Engineer: How does a small helical binder grip a surface where greasy patches lie among charged side chains and exposed backbone?

Analyst: It has to cover the nonpolar parts without burying polar groups that lack partners. That is the problem posed by this site on a ParB-like nuclease domain-containing protein from Actinomycetes. All the structures and binding effects here come from prediction, not laboratory measurement.

Engineer: The target sequence is: MIELQLIDHDETDLEPDGFASSIQLVTPEVAVEILKQNEGNRKLDRATVEIYAGAMKRNEWRLSHQGIAIDQEGELLDGQHRLAAVVKSGKTVPMLVVRGVDRNSFSIVDTGKRRSASDSLRTIGAADVIHLAAALRYVHLCDTLPGDAAWSGHRARLTNDQILELHEKHPRMIECVRRARPVAGTIGIIASACASAIYLTRRSAPELDQEDWFNGVITGANLDEGDPRLRLRAFFLNARAQNGRRRMDAREHIAVYLKAWNGWVRGEKRQGLAFRKGESLPKPIEI

The starting minibinder, our first reference, is: MTRKEKAELVMGLKIWYNLSAEEVFESMKDPDGITQEEVIDILENGSPKEKAEAFRKFMDKYA

Here is the predicted structure of the unmutated complex.
């Protein structure tokens, strides 16, 4: 256990109810050890962490910023975003550290908020949670950005609160994440991109049974030449074998999946699949 | 997966999603094959430098 530098109680005569405060240099190593002792009420917010980390990287962090609060049992009550920013920035910064804080007096304002979506995420497996958060983001970007817009830069980033709202709006996305696992494991498509594409196809064609699609994509068995499922397999398996080429992102993976899907639904034979950078995302066929 | 890749996920799930060690284990035990002992080892016995790097890499990749 890394121990913060202890400040003698005699130096902190400002706390009549017995808690102590001190200014400490916080390294990324110290920050991560404090963060491990966080009593979990909510997950971190990316935008907040980025703001603080940027200020630290530019040497604009000053002691006038709020510090961290630790309760009588050593659990972190406040300052998790500032500590995560220390880790992200790689900088060592001074922080006000307040220890011995009464949890009941401190936490009352924030505990009245609803946390049902966050609790639901905690019951889902780790790898599934990561893929789920990404898939929710991708579907949101599909729905809100122009089809030819790049998914780069800050306009494509969502806060954790936005992800939680999307989770509530799309409660069945976890089924798509789990269905995507064997596809991704077999053909090498990005798992969260695959989950997003499955979700989009289920939304556009809710009465269509997809089992023949999945069986053909996963197994490759008994498929005629030109079958879109075979072309989808070949596209990703060949791309995986061609190291050193431009890597495709999740948007491009979704696009190729949807092209193959649309061809399969139409009963088309395909010579091959392609997606050019900057091309508009195809829309899944509505049925 | 490698020890480093496991450490990135364990630290991210523990800190970014604020899961307990048991919840991290339950989340990673299936396709990743992590054991409860590995989760505890990463959290408690890894060097602070390694843990900070794992969490930073998690934030860069997934957050």
């Amino acid at each position: 256990m890394i121990e913060l530098q202890l400040i003698d109680h005699d130096e902190t005569d400002l706390e009549p109810d017995g808690f102590a405060s001190s200014i400490q240099l916080v390294t990324p190593e110290v920050a991560v050890e404090i963060l491990k002792q966080n009593e979990g009420n909510r997950k971190l917010d990316r935008a907040t962490v980025e703001i603080y980390a940027g200020a630290m990287k530019r040497n604009e962090w000053r002691l006038s910023h709020q510090g961290i609060a630790i309760d009588q049992e050593g659990e972190l009550l406040d300052g998790q975003h500032r500590l995560a920013a220390v880790v992200k920035s790689g900088k060592t910064v001074p922080m006000l550290v307040v220890r011995g804080v009464d949890r009941n007096s401190f936490s009352i304002v924030d505990t009245g908020k609803r946390r049902s979506a966050s609790d639901s995420l905690r019951t889902i497996g780790a790898a599934d949670v990561i893929h789920l958060a990404a898939a929710l983001r991708y579907v949101h970007l599909c729905d809100t950005l122009p089809g030819d817009a790049a998914w780069s830069g800050h306009r494509a980033r969502l806060t954790n609160d936005q992800i939680l709202e999307l989770h509530e709006k799309h409660p069945r996305m976890i089924e798509c994440v789990r269905r995507a696992r064997p596809v991704a494991g077999t053909i090498g498509i990005i798992a969260s991109a695959c989950a997003s594409a499955i979700y989009l196809t289920r939304r556009s064609a809710p009465e269509l049974d997809q089992e023949d699609w999945f069986n053909g994509v996963i197994t490759g068995a008994n498929l005629d030449e030109g079958d879109p499922r075979l072309r989808l397999r070949a596209f990703f398996l060949n791309a995986r074998a061609q190291n050193g080429r431009r890597r495709m992102d999740a948007r491009e993976h979704i696009a190729v999946y949807l092209k193959a899907w649309n061809g399969w639904v139409r009963g088309e034979k395909r010579q091959g699949l392609a997606f050019r950078k900057g091309e508009s995302l195809p829309k899944p066929i509505e049925i | 997966m490698t020890r480093k890749e496991k450490a990135e996920l364990v630290m991210g799930l523990k800190i970014w999603y604020n899961l307990s060690a048991e919840e991290v284990f339950e989340s990673m035990k299936d396709p990743d094959g992590i054991t409860q002992e590995e989760v505890i080892d990463i959290l408690e016995n890894g060097s602070p430098k390694e843990k900070a790097e794992a969490f930073r890499k998690f934030m860069d990749k997934y957050a």

Each round alters the reference, meaning the best design so far. What happens on changing the binder's tyrosine 17 to phenylalanine and phenylalanine 55 to tyrosine?

Analyst: Predicted affinity decreases sharply, and the variant has no dependable placement. In the reference, Tyr17 lies against target Lys43, and Phe55 covers target Ala84 and Val87. One swap removes a hydroxyl, while the other brings one to a nonpolar patch where it may lack a partner. Either could be costly, and neither is kept.

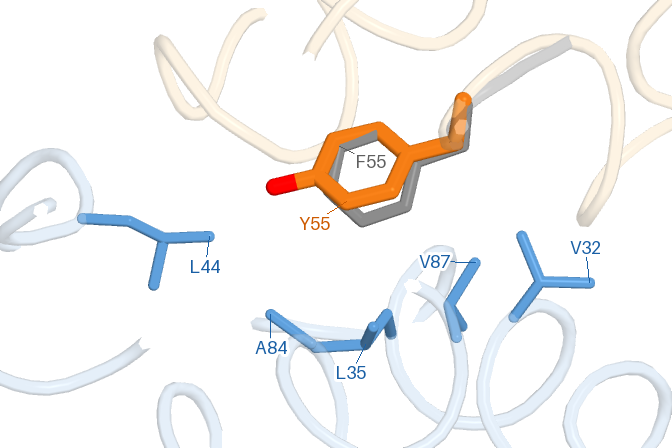
Phenylalanine 55 to tyrosine, overlaid on the reference pose near target Leu35, Ala84 and Val87, with the old side chain gray, the new one orange and target residues blue. In every panel, a dashed line is a polar contact in that particular model; the description keeps to bonds found in a majority of the models.

Engineer: What about isoleucine 15 to leucine with asparagine 18 to glycine?

Analyst: This is a better predicted binder and becomes the reference. In the first helix, Ile15 rests on target Leu35, whereas Leu15 reaches Val32 and Lys36 too. In the following loop, Asn18 leans on target Gly40, whereas Gly18 forms a backbone-to-backbone hydrogen bond with it. Leucine's branching farther from the backbone and glycine's flexibility may both help. Binder Phe55 also gains target Leu35, although Met11, Lys51 and Ala52 lose some packing.

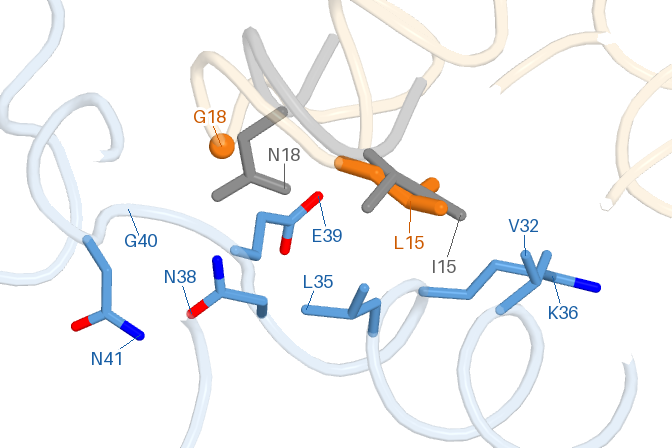
Isoleucine 15 to leucine and asparagine 18 to glycine, with target Val32, Leu35, Lys36 and Gly40.

Engineer: And aspartate 30 to histidine with phenylalanine 58 to arginine?

Analyst: The calculation strongly disfavors the pair and finds no reliable pose. Binder Asp30, in a loop, has no lasting target contact, but Phe58 in the fourth helix sits on target Ile130. Replacing that ring with a charged group plausibly spoils a hydrophobic contact, though the histidine may contribute.

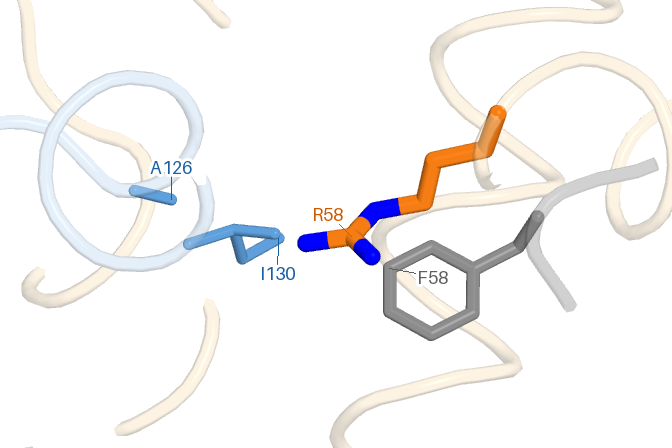
Phenylalanine 58 to arginine, overlaid on the reference pose beside target Ala126 and Ile130.

Engineer: How do leucine 13 to alanine and serine 27 to lysine fare?

Analyst: Predicted binding is much weaker, with no trustworthy docking. Both original residues touch target Ala126, and Ser27, in the second helix, also hydrogen-bonds to it through the backbone. Alanine may leave a gap, while lysine may crowd a close approach.

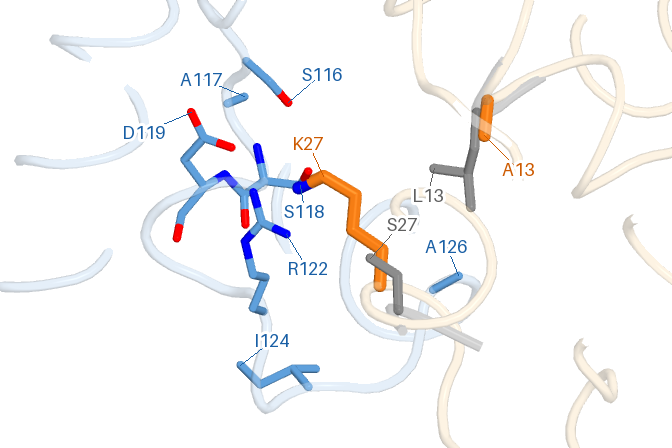
Leucine 13 to alanine and serine 27 to lysine, overlaid on the reference pose near target Arg122, Ile124 and Ala126.

Engineer: Suppose we change methionine 28 to tryptophan and lysine 49 to tyrosine?

Analyst: That is a far poorer predicted binder, and its position is uncertain. Binder Met28 also lies against target Ala126, while Lys49 only grazes target Glu29. A rigid indole may not fit where flexible methionine does, but its effect cannot be separated from the tyrosine's.

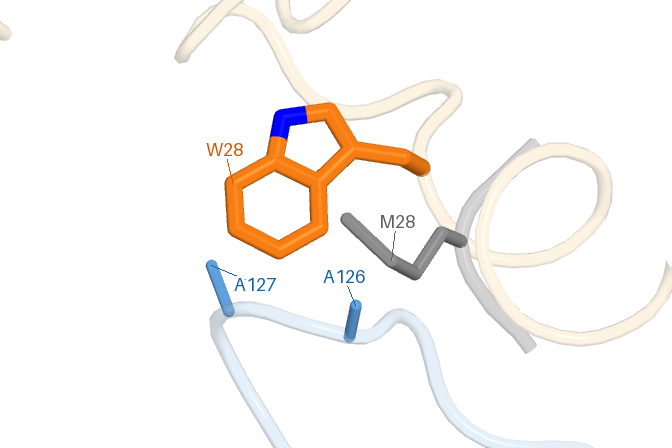
Methionine 28 to tryptophan, beside target Ala126 and Ala127.

Engineer: What comes of aspartate 30 to glutamate and alanine 52 to glutamate?

Analyst: Predicted affinity decreases steeply, and no convincing complex emerges. The swap at 30 preserves the charge of a residue without a steady partner. Ala52, however, sits in the fourth helix against target Pro28 and Glu29, so glutamate could force a carboxylate against a nonpolar ring and another acid.

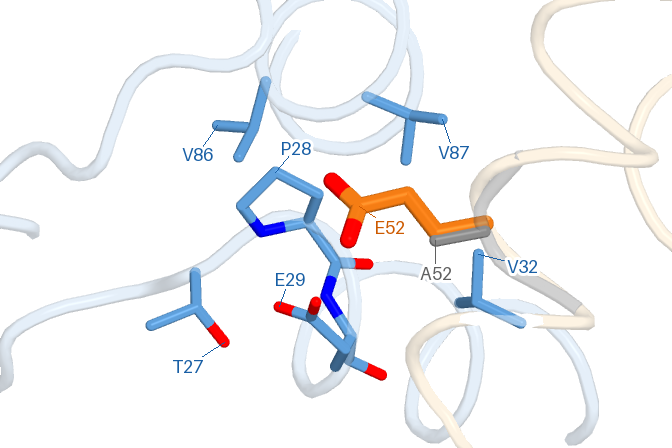
Alanine 52 to glutamate, overlaid on the reference pose near target Pro28, Glu29 and Val32.

Engineer: And glutamate 23 to serine together with proline 48 to phenylalanine?

Analyst: The variant is expected to be a much weaker binder, without a settled pose. Binder Glu23 makes a salt bridge to target Arg122, which serine cannot replace. Pro48 nestles against target Ile2 and Glu29 early in the fourth helix, where phenylalanine may be too bulky.

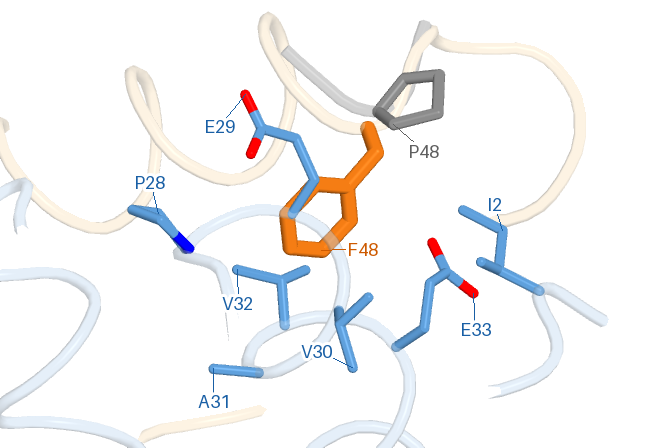
Proline 48 to phenylalanine, overlaid on the reference pose near target Ile2 and Glu29.

Engineer: What if tyrosine 17 to phenylalanine is paired with aspartate 30 to asparagine?

Analyst: It is heavily disfavored by the calculation, and the binder shifts on the target. Phe17 retains the packing on target Lys43, and Asn30 now brushes target Arg122 and Ile124. These contacts do not explain the loss. Both variants with Phe17 fare badly, so the hydroxyl may matter, but each carries another swap.

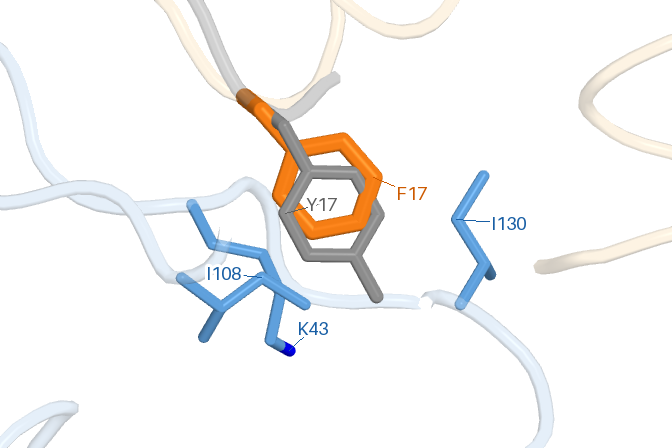
Tyrosine 17 to phenylalanine, with target Lys43, Ile108 and Ile130.

Engineer: How about leucine 9 to phenylalanine and aspartate 32 to asparagine?

Analyst: Predicted binding is far weaker, and the binder cannot be placed with confidence. Its Leu9 only skims target Ile130, and its Asp32 has no persistent contact, so the interface offers little explanation. A disturbance of the binder's own fold is possible.

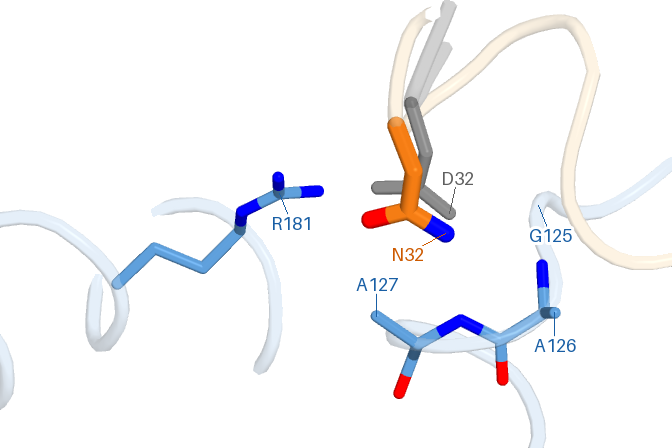
Aspartate 32 to asparagine, overlaid on the reference pose near target Ala126, Ala127 and Arg181.

Engineer: What follows from tyrosine 17 to aspartate and serine 20 to asparagine?

Analyst: A large decrease in predicted affinity, again with no credible pose. Binder Ser20 scarcely meets target Glu39, whereas Tyr17 packs along target Lys43. Aspartate might seem a natural partner for lysine, but it gives up the broad ring. Like phenylalanine, it also lacks the phenolic hydroxyl.

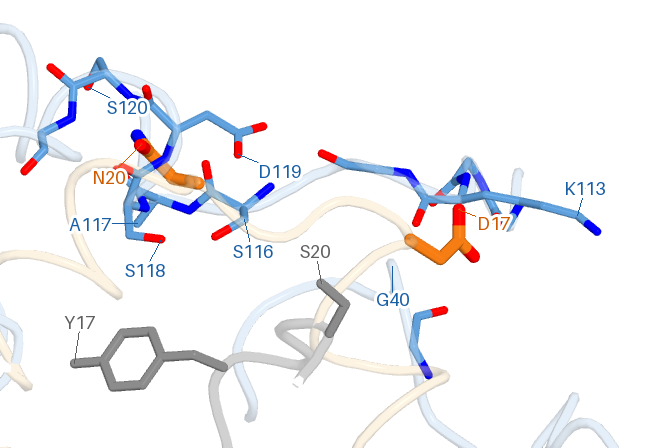
Tyrosine 17 to aspartate and serine 20 to asparagine, overlaid on the reference pose near target Glu39, Gly40 and Arg114.

Engineer: And leucine 19 to tyrosine with alanine 52 to valine?

Analyst: Predicted affinity increases, and both swaps enter the reference. Val52 meets target Pro28 and Glu29 as alanine does, perhaps filling the space better without the charge that glutamate brings. In the loop, Leu19 grazes target Glu39, and Tyr19 lightly touches Asn38 as well. Binder Lys14 gains packing on target Lys36 and Lys51 regains target Val32, while Met59 loses target Ala84. Neither swap can claim the gain alone.

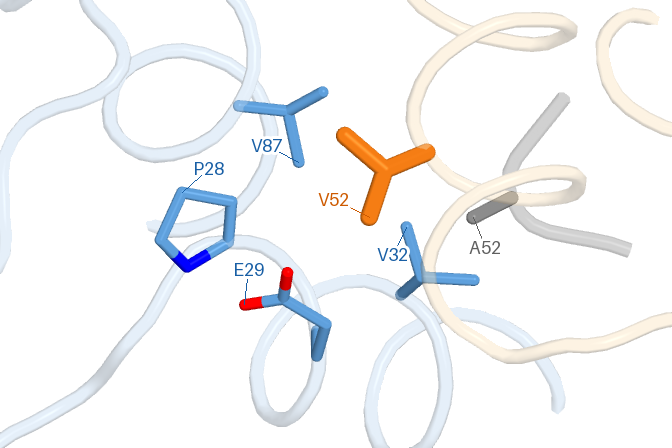
Alanine 52 to valine, with target Pro28, Glu29, Val32 and Val87.

Engineer: What do leucine 15 to phenylalanine and tyrosine 19 to leucine do?

Analyst: They give a poorer predicted binder, so the reference stands. Phe15 keeps leucine's partners, target Val32, Leu35 and Lys36, and shows a backbone hydrogen bond to Asn38. Leu19 makes only glancing contacts with target Asn38, Glu39 and Ser118. Binder Ser20 and Glu23 gain packing, but Leu43 loses its backbone hydrogen bond to target Lys36. The larger ring may nudge the third helix away, or Tyr19 may be missed.

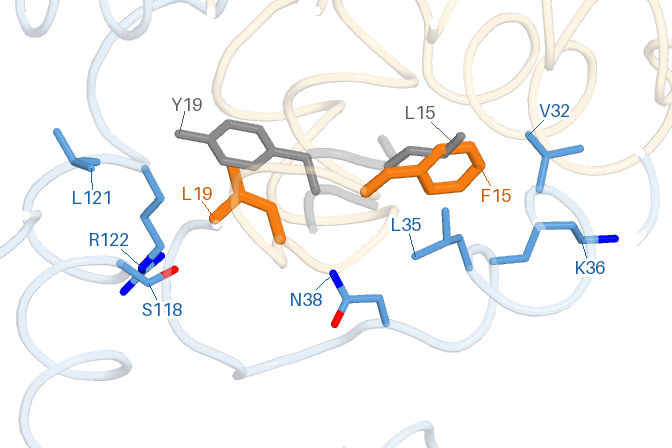
Leucine 15 to phenylalanine and tyrosine 19 to leucine, with target Val32, Leu35, Lys36 and Asn38.

Engineer: What about aspartate 32 to tyrosine and lysine 49 to aspartate?

Analyst: The calculation favors this pair, which becomes the reference. Binder Asp32 by now just reaches target Ala127, whereas Tyr32 packs against it and hydrogen-bonds to His131. That use of both ring and hydroxyl is the likelier source of the gain. Asp49 replaces lysine's faint contact with target Glu29 by a nearby like charge, so it may simply be tolerated.

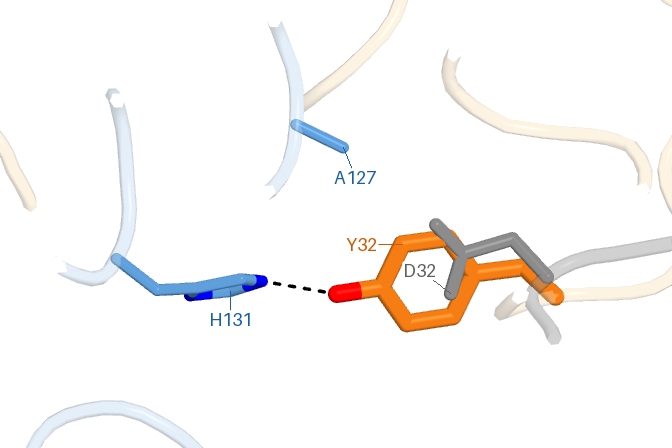
Aspartate 32 to tyrosine, with target Ala127 and His131.

Engineer: How does the binder take leucine 15 to tryptophan and glutamine 36 to methionine?

Analyst: It is expected to be a far weaker binder, with no reliable placement. Its Gln36, in the third helix, has no steady partner. Leu15 fits against target Val32, Leu35 and Lys36 and now has the backbone hydrogen bond to Asn38 itself. Tryptophan may overfill that space.

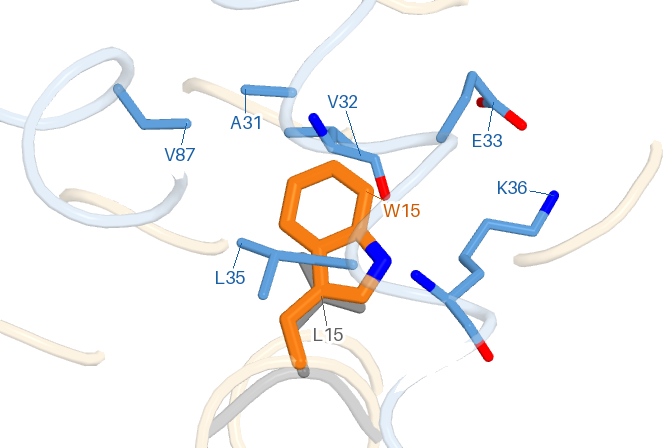
Leucine 15 to tryptophan, overlaid on the reference pose near target Val32, Leu35 and Lys36.

Engineer: And leucine 15 to tryptophan with aspartate 49 to lysine?

Analyst: Predicted binding is much weaker, and the pose moves. Lys49 removes the like-charge pairing but hardly touches target Glu29. Trp15 keeps leucine's packing partners and hydrogen-bonds to the backbone of target Leu35, in place of the Asn38 bond. Meanwhile, binder Lys14 loses its hold on target Lys36, and Gly18 its bond to target Gly40. The indole seems to fit only by dislodging its neighbors.

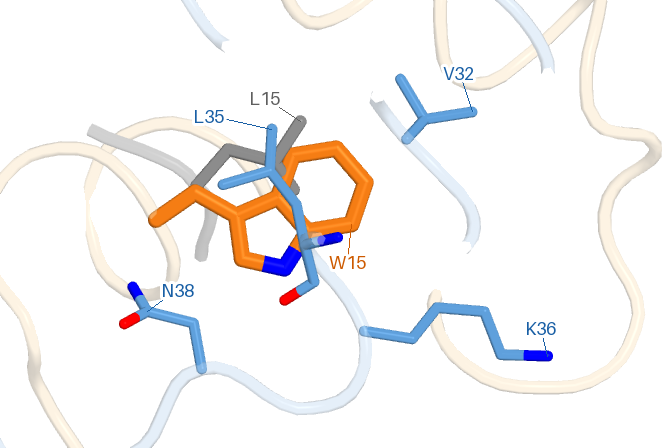
Leucine 15 to tryptophan, with target Val32, Leu35, Lys36 and Asn38.

Engineer: What about leucine 15 to tryptophan with glutamate 50 to lysine?

Analyst: Predicted affinity decreases greatly, leaving no dependable pose. Binder Glu50 has no regular target contact, while Leu15's packing is again at stake. Tryptophan fares badly with three different companion swaps, which points to its bulk, although it never appears alone.

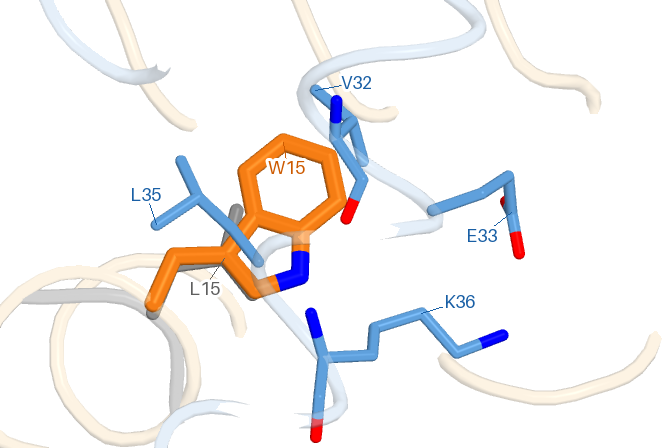
Leucine 15 to tryptophan, overlaid on the reference pose beside target Val32, Glu33, Leu35 and Lys36.

Engineer: Which design comes out best overall?

Analyst: The one carrying Leu15, Gly18, Tyr19, Tyr32, Asp49 and Val52. It is a far better predicted binder than the start, with a confidently modelled interface. Its sequence is: MTRKEKAELVMGLKLWYGYSAEEVFESMKDPYGITQEEVIDILENGSPDEKVEAFRKFMDKYA

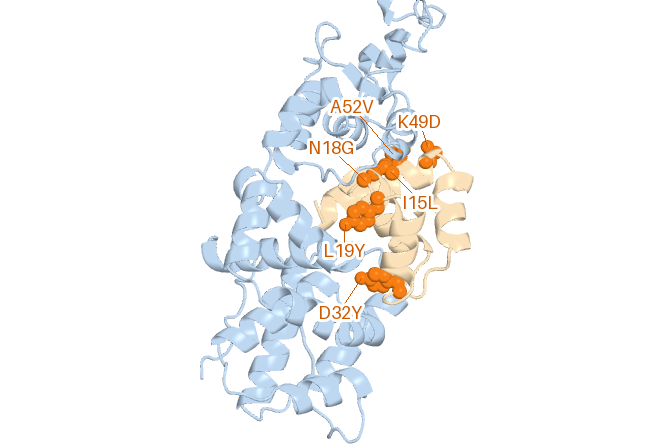
The whole final complex, with the target pale blue, the binder pale orange and side chains that differ from the start as orange spheres.

Engineer: So what does this target want from a binder?

Analyst: The predictions favor closely fitted nonpolar side chains on the target's helices. That means binder Leu15 against Val32 and Leu35, Val52 against Pro28, Phe55 and Met59 around Val87, and Leu13, Phe58 and Tyr62 on Ile130. Along the target's loop, they favor backbone hydrogen bonds, from binder Gly18 to Gly40 and Asn41 and from Trp16 to Leu44, with Tyr17 resting on Lys43.

Near target Ala126, the favored design keeps a small Ser27 and adds Tyr19, while Tyr32 reaches target His131. Salt bridges join binder Lys14, Glu44, Lys51 and Asp60 to target Glu39, Lys36, Glu33 and Lys88, respectively.

Because the swaps come in pairs and some contacts are never varied, individual preferences remain inferences. The predictions argue most consistently against large rings at binder position 15 and against replacing Tyr17. More tentatively, they disfavor charge at 52 or 58, a hydroxyl at 55, and extra bulk at 27, 28 or 48.